Client: My target is a DUF7661 domain-containing protein from Gammaproteobacteria: MWLKFDVFGTPMSVLRQNGEWLLFRDSGTGLRARVYEVVIPAELSDKDLASYLADIFHENATAHHANVTRSNKS

My starting nanobody is: EVQLVESGGGLVQPGGSLRLSCAASGFLSSFAFTAWYRQAPGKGRELVAGIGRGGSTNYADSVKGRFTISRDNAKNTLYLQMNSLRPEDTAVYYCAAHSGRRGSSGTGAHWGQGTLVTVSS

Modelled complex:
């Protein structure tokens, strides 16, 4: 199940696989690119992910895109 | 490298309180996420509480309302105030600092050695 986020205007997806959280950057074509350099602690629950991504990508915040939000659609 | 040293663990009766401290050799405010984890014998390690660079907090459901995480940037110390302790809280508690990105350590995480908390009558 893909969890979708808007990370300061960047569409991203997170997948739980083999006990790990995998992060991807989404494209407008439906393709996903793995963001390998980011590490999400396996112990986080899905409810913690938006705030964690906000902390990781905090420098990407702008006046127009000030937050990380989670989409309820998969 | 950043070194983390936990203290404040011990034996306490059910319903009691303890305050854990995690002293860092580097600036904790420079990490994306700093957190307390715990591991009971025979169990996997779990997140107890975390605090982000901007001050947002996360708690495991099992500790909400009883535990409070805080960070003192002037003392470069992470705290966990544990109230209304239960025998189920018995574990080794670990402090961790996460850069959130892979680094020379390969995970971007720095861990303390742990402090034992035992809740027993």
């Amino acid at each position: 199940m893909w969890l979708k986020f808007d990370v300061f205007g960047t569409p991203m997806s997170v997948l739980r696989q083999n006990g790990e959280w995998l992060l991807f950057r989404d494209s407008g074509t439906g393709l996903r690119a793995r963001v390998y350099e980011v590490v999400i602690p396996a112990e986080l629950s899905d409810k913690d992910l938006a705030s964690y991504l906000a902390d990781i990508f905090h420098e990407n915040a702008t006046a127009h895109h000030a937050n990380v939000t989670r989409s309820n659609k998969s | 490298e950043v070194q983390l040293v936990e203290s404040g663990g011990g034996l306490v009766q059910p319903g009691g309180s303890l305050r854990l401290s995690c002293a860092a050799s580097g600036f904790l405010s420079s990490f994306a996420f700093t957190a307390w984890y715990r591991q009971a014998p025979g169990k996997g390690r779990e997140l107890v509480a975390g605090i982000g660079r901007g001050g947002s907090t996360n708690y495991a459901d099992s500790v909400k309302g009883r535990f409070t995480i805080s960070r003192d940037n002037a003392k470069n110390t992470l705290y966990l105030q544990m109230n209304s302790l239960r025998p189920e809280d018995t574990a080794v508690y670990y402090c961790a600092a996460h850069s959130g990105r892979r680094g020379s350590s390969g995970t971007g995480a720095h861990w303390g050695q742990g402090t034992l908390v035992t809740v027993s009558s």

How does it sit?

Consultant: All structures and binding outcomes here are computed, not measured. Numbering is sequential along each chain, with no antibody scheme.

In CDR1, Ala32 rests on target Ile56, and Phe33 on target Leu44 and Tyr52. In CDR2, Arg53 hydrogen-bonds to the target's His58 and Asp55 backbone, while Asn58 meets its Asp48 and Ser51. CDR3 follows the target loop from Tyr36 to Pro41. Framework residues Arg45 and Asp61 form salt bridges with target Glu43 and Lys47, respectively.

Client: What is the expected effect of G52E on binding?

Consultant: It is expected to diminish binding greatly. Gly52 in CDR2 grazes target Asp55, and with glutamate no reliable pose emerges. Crowding or charge repulsion may be responsible.

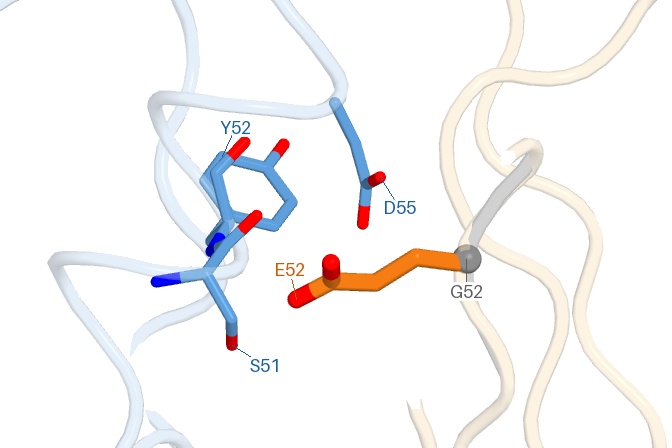
G52E overlaid on the earlier pose, with the old residue gray, the new orange, and target Ser51, Tyr52 and Asp55 blue. In every panel, a dashed line is a polar contact in that particular model; the text counts only contacts that most of the models share.

Client: Is T107L an upgrade or a downgrade?

Consultant: Neither; it is a predicted sideways move, so Thr107 stays. Either side chain at this CDR3 position only brushes target Val39. Binder Arg53, Asn58 and Arg102 lose some contact, at no evident cost.

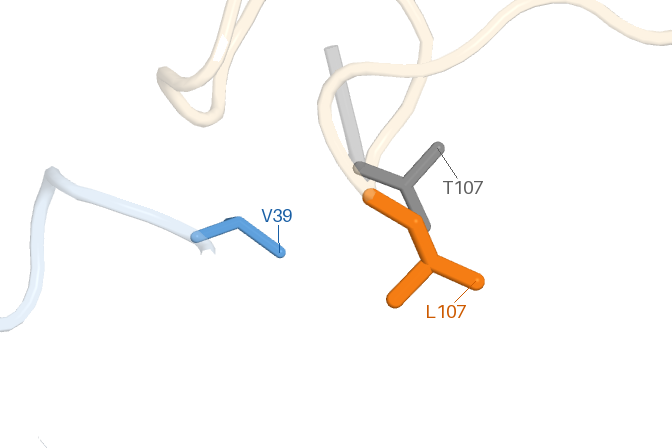
T107L beside target Val39.

Client: True or false: the G100I candidate binds less tightly than the running best.

Consultant: True, it is predicted to bind far less tightly. Gly100 in CDR3 makes a backbone-to-backbone hydrogen bond with target Val39, whereas the isoleucine candidate cannot be placed with confidence. Such a close approach probably leaves no room for a branched side chain.

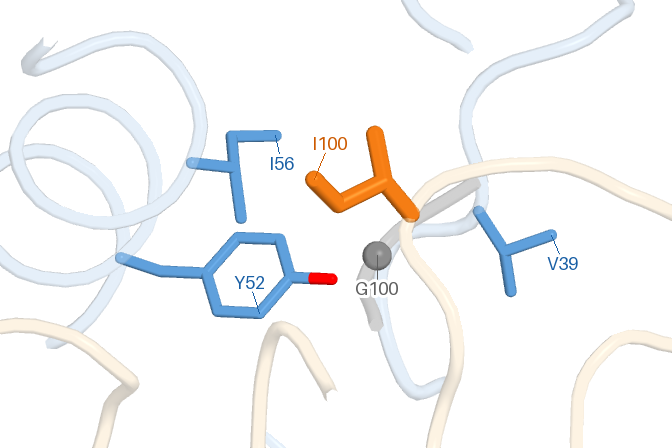
G100I with target Val39, Tyr52 and Ile56.

Client: Is A32H enhancing, neutral or detrimental for affinity?

Consultant: Detrimental, as modelled. Binder Ala32 sits against target Ile56, and histidine leaves the pose uncertain. Its ring may be too large or too polar there.

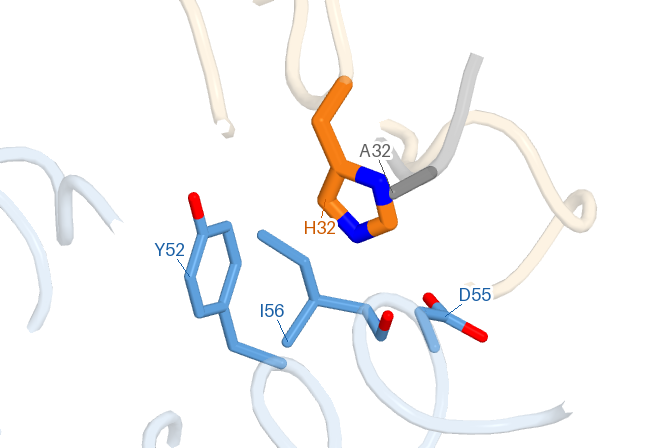
A32H with target Tyr52, Asp55 and Ile56.

Client: What happens to predicted affinity with R101Y?

Consultant: It holds steady, so Arg101 stays. This CDR3 arginine hydrogen-bonds to the backbone of target Ile56; tyrosine instead lies against target Glu37, Val38 and Ile56. The packing seems to offset the lost bond.

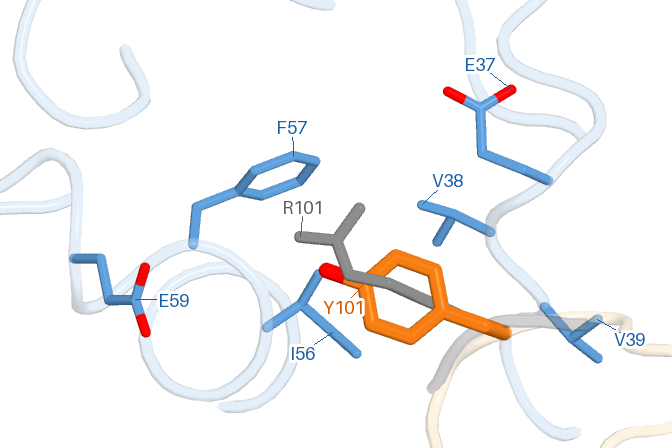
R101Y among target Glu37, Val38, Ile56 and Phe57.

Client: Is binding diminished with F33Y?

Consultant: No; predicted binding is enhanced, and this becomes the running best. Tyrosine keeps phenylalanine's contacts with target Leu44 and Tyr52, while framework Leu47 now reaches that leucine and binder Arg102 stops packing against target Tyr36. The hydroxyl has no clear partner, so the contacts do not fully explain the gain.

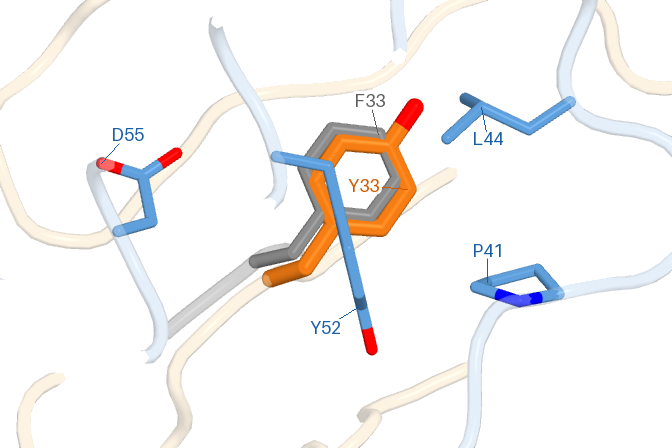
F33Y with target Pro41, Leu44, Tyr52 and Asp55.

Client: What should I expect from Y33W?

Consultant: It is expected to diminish binding, so Tyr33 stays. Tryptophan touches target Pro41 as well as Leu44 and Tyr52, but binder Leu47 loses target Leu44. The larger ring may disturb the neighbouring fit.

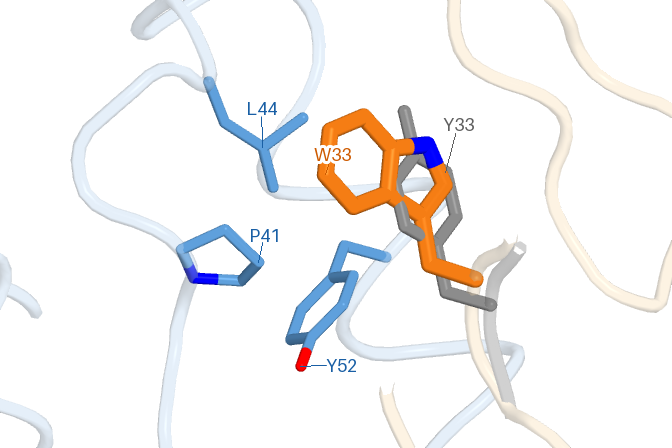
Y33W with target Pro41, Leu44 and Tyr52.

Client: Is A32P an upgrade or a downgrade?

Consultant: A predicted upgrade, making A32P/F33Y the running best. Alongside Tyr33, binder Ala32 only skims target Asp55 and Ile56, whereas proline nestles against both. Its compact ring probably fills a small gap and may stiffen CDR1.

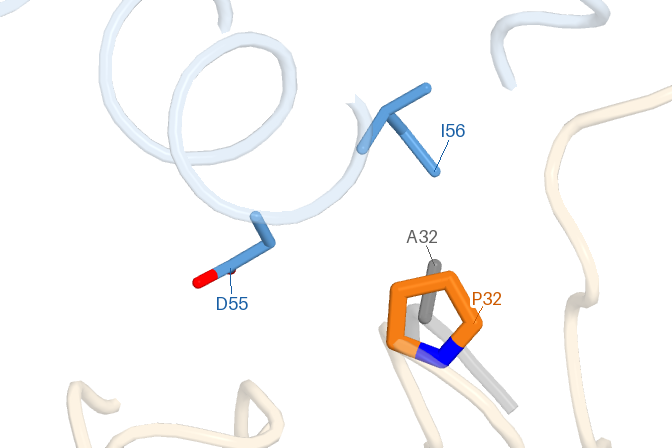
A32P beside target Asp55 and Ile56.

Client: True or false: adding S104Y loosens binding.

Consultant: False; computed binding is roughly equal, and Ser104 stays. Neither residue at this CDR3 position keeps a consistent contact with the target, so the ring apparently has nothing to grip.

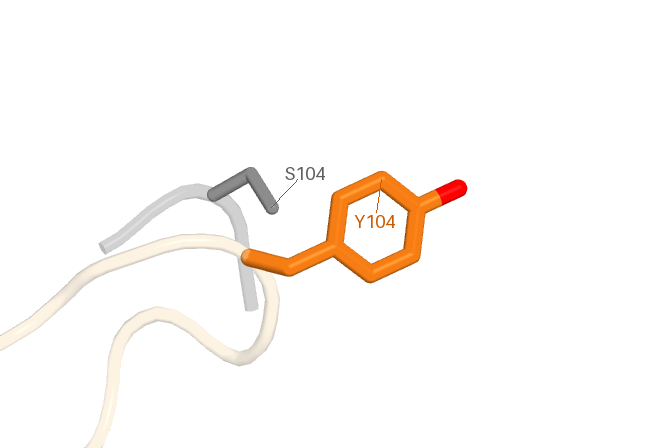
S104Y, with no target residue near enough to draw.

Client: How would you classify the effect of R53H on affinity?

Consultant: Enhancing, by prediction, so A32P/F33Y/R53H is the running best. In the preceding design, binder Arg53 lacks its starting hydrogen bonds and hardly reaches target Asp55. Histidine settles against target His58, where a short ring may fit better than a long, flexible chain.

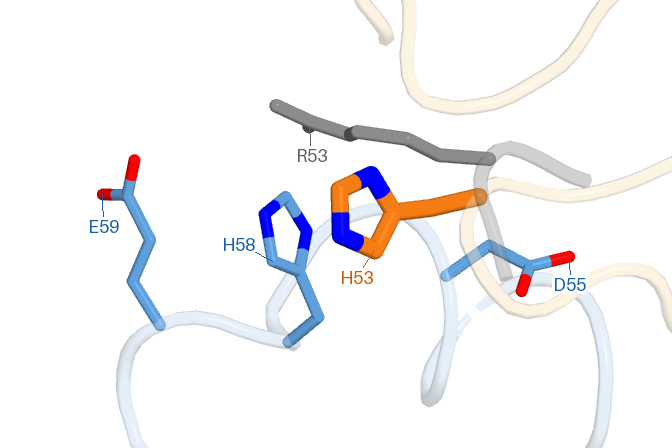
R53H with target Asp55, His58 and Glu59.

Client: Describe what N58L does to predicted affinity.

Consultant: It falls sharply. Binder Asn58 both touches and hydrogen-bonds to target Asp48. Leucine keeps the touch but cannot make the bond, and the salt bridge from binder Arg45 to target Glu43 also disappears. The aspartate seems to need a polar partner.

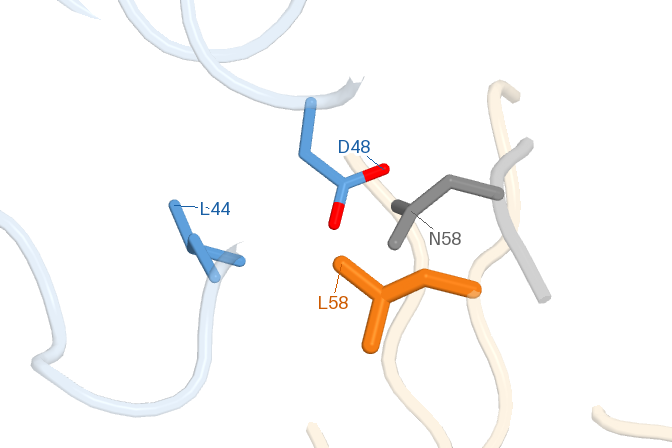
N58L with target Leu44 and Asp48.

Client: Is binding diminished by R101Y on this running best?

Consultant: No, it is predicted to be about the same, and Arg101 stays. Tyrosine again trades the bond to target Ile56 for packing against target Glu37, Val38 and Ile56. Binder Leu47 picks up target Leu44, without net benefit.

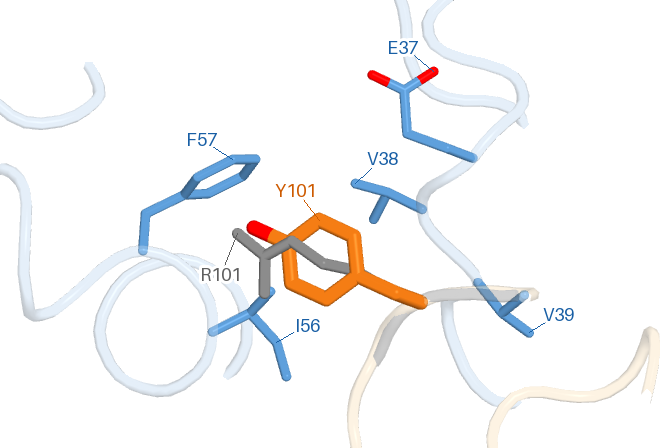
R101Y with target Glu37, Val38, Val39 and Ile56.

Client: Briefly, what is the expected effect of T107M?

Consultant: Essentially none is expected, so it is not kept. Like threonine and leucine, methionine scarcely meets target Val39, suggesting that this position is peripheral.

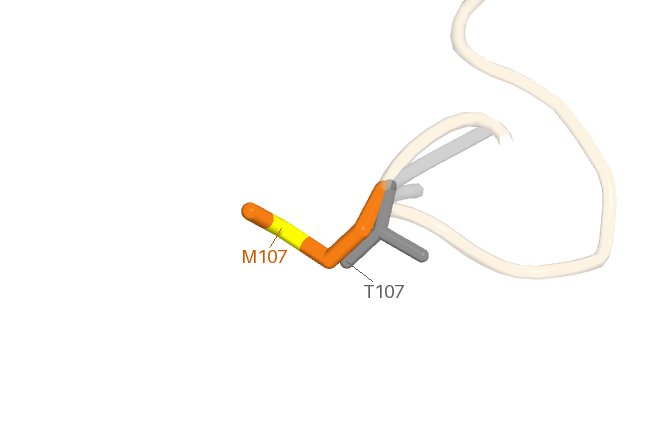
T107M, with no target residue within drawing range.

Client: Is R101G an upgrade or a downgrade?

Consultant: A predicted downgrade. Glycine loses the bond to the target's Ile56 backbone and only grazes its Glu37 and Val38. Unlike tyrosine, it offers little packing in exchange, and it may loosen CDR3.

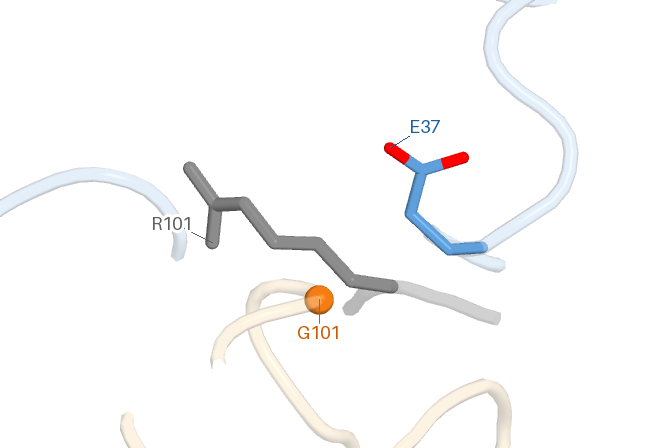
R101G near target Glu37, with the old binder overlaid on the new pose.

Client: True or false: the G52I candidate binds less tightly than the running best.

Consultant: True, as modelled. Where glycine just brushes target Asp55, isoleucine presses on target Leu44 and Asp48, and the pose shifts. Binder Tyr33 leaves target Tyr52 for Pro41 and a hydrogen bond to Glu43, while binder Pro32 takes up target Tyr52. Framework Tyr37 and Arg45 both lose target Glu43. Since glutamate also fares poorly here, bulk is the likely shared problem.

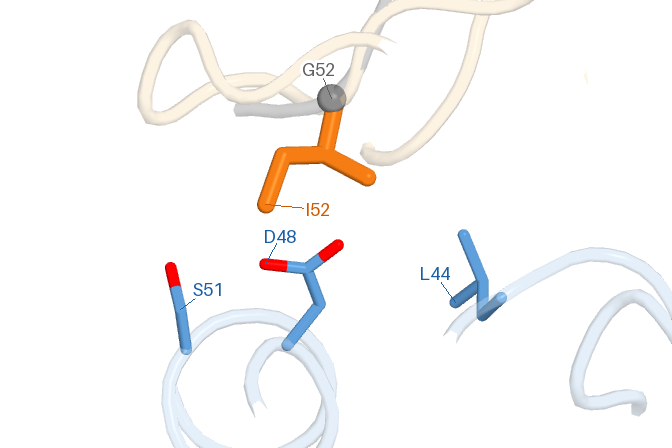
G52I with target Leu44, Asp48 and Ser51, the old binder overlaid on the new pose.

Client: Is G100F enhancing, neutral or detrimental?

Consultant: Strongly detrimental to predicted affinity. Glycine's backbone pairs with target Val39, but phenylalanine yields no dependable pose. As with isoleucine, the side chain probably obstructs that approach.

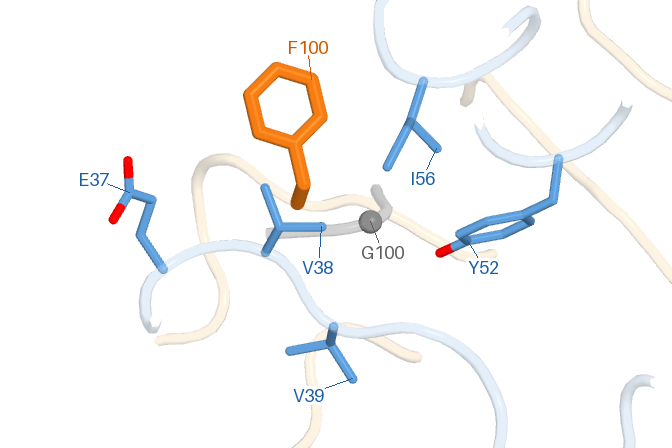
G100F overlaid on the earlier pose, near target Val39, Tyr52 and Ile56.

Client: Which candidate is best overall?

Consultant: A32P/F33Y/R53H, predicted to bind far better than the start, with moderate confidence in its interface. Its sequence is: EVQLVESGGGLVQPGGSLRLSCAASGFLSSFPYTAWYRQAPGKGRELVAGIGHGGSTNYADSVKGRFTISRDNAKNTLYLQMNSLRPEDTAVYYCAAHSGRRGSSGTGAHWGQGTLVTVSS

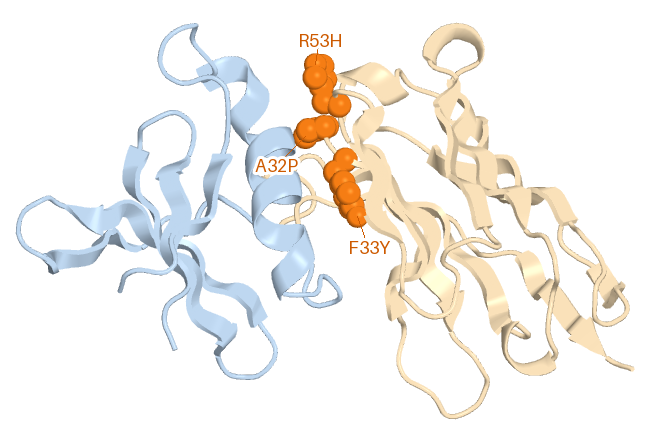
The final complex, with the target pale blue, the binder pale orange and the changed side chains as orange spheres.

Client: What does this target want from a binder?

Consultant: The predictions favor modestly sized rings against its helical surface: binder Pro32 on target Asp55 and Ile56, binder Tyr33 on target Tyr52, and binder His53 on target His58. They also favor a hydrogen-bonding Asn58 opposite target Asp48, and the best candidate retains the framework salt bridges to target Glu43 and Lys47.

In CDR3, Gly100 and Arg102 pair with the target loop's backbone, while position 101 accepts arginine's hydrogen bond or tyrosine's packing. On the binder, the predictions argue against bulk replacing Gly52 or Gly100, histidine at 32, tryptophan at 33, leucine at 58 and glycine at 101. The larger side chains at 104 and 107 bring no predicted gain.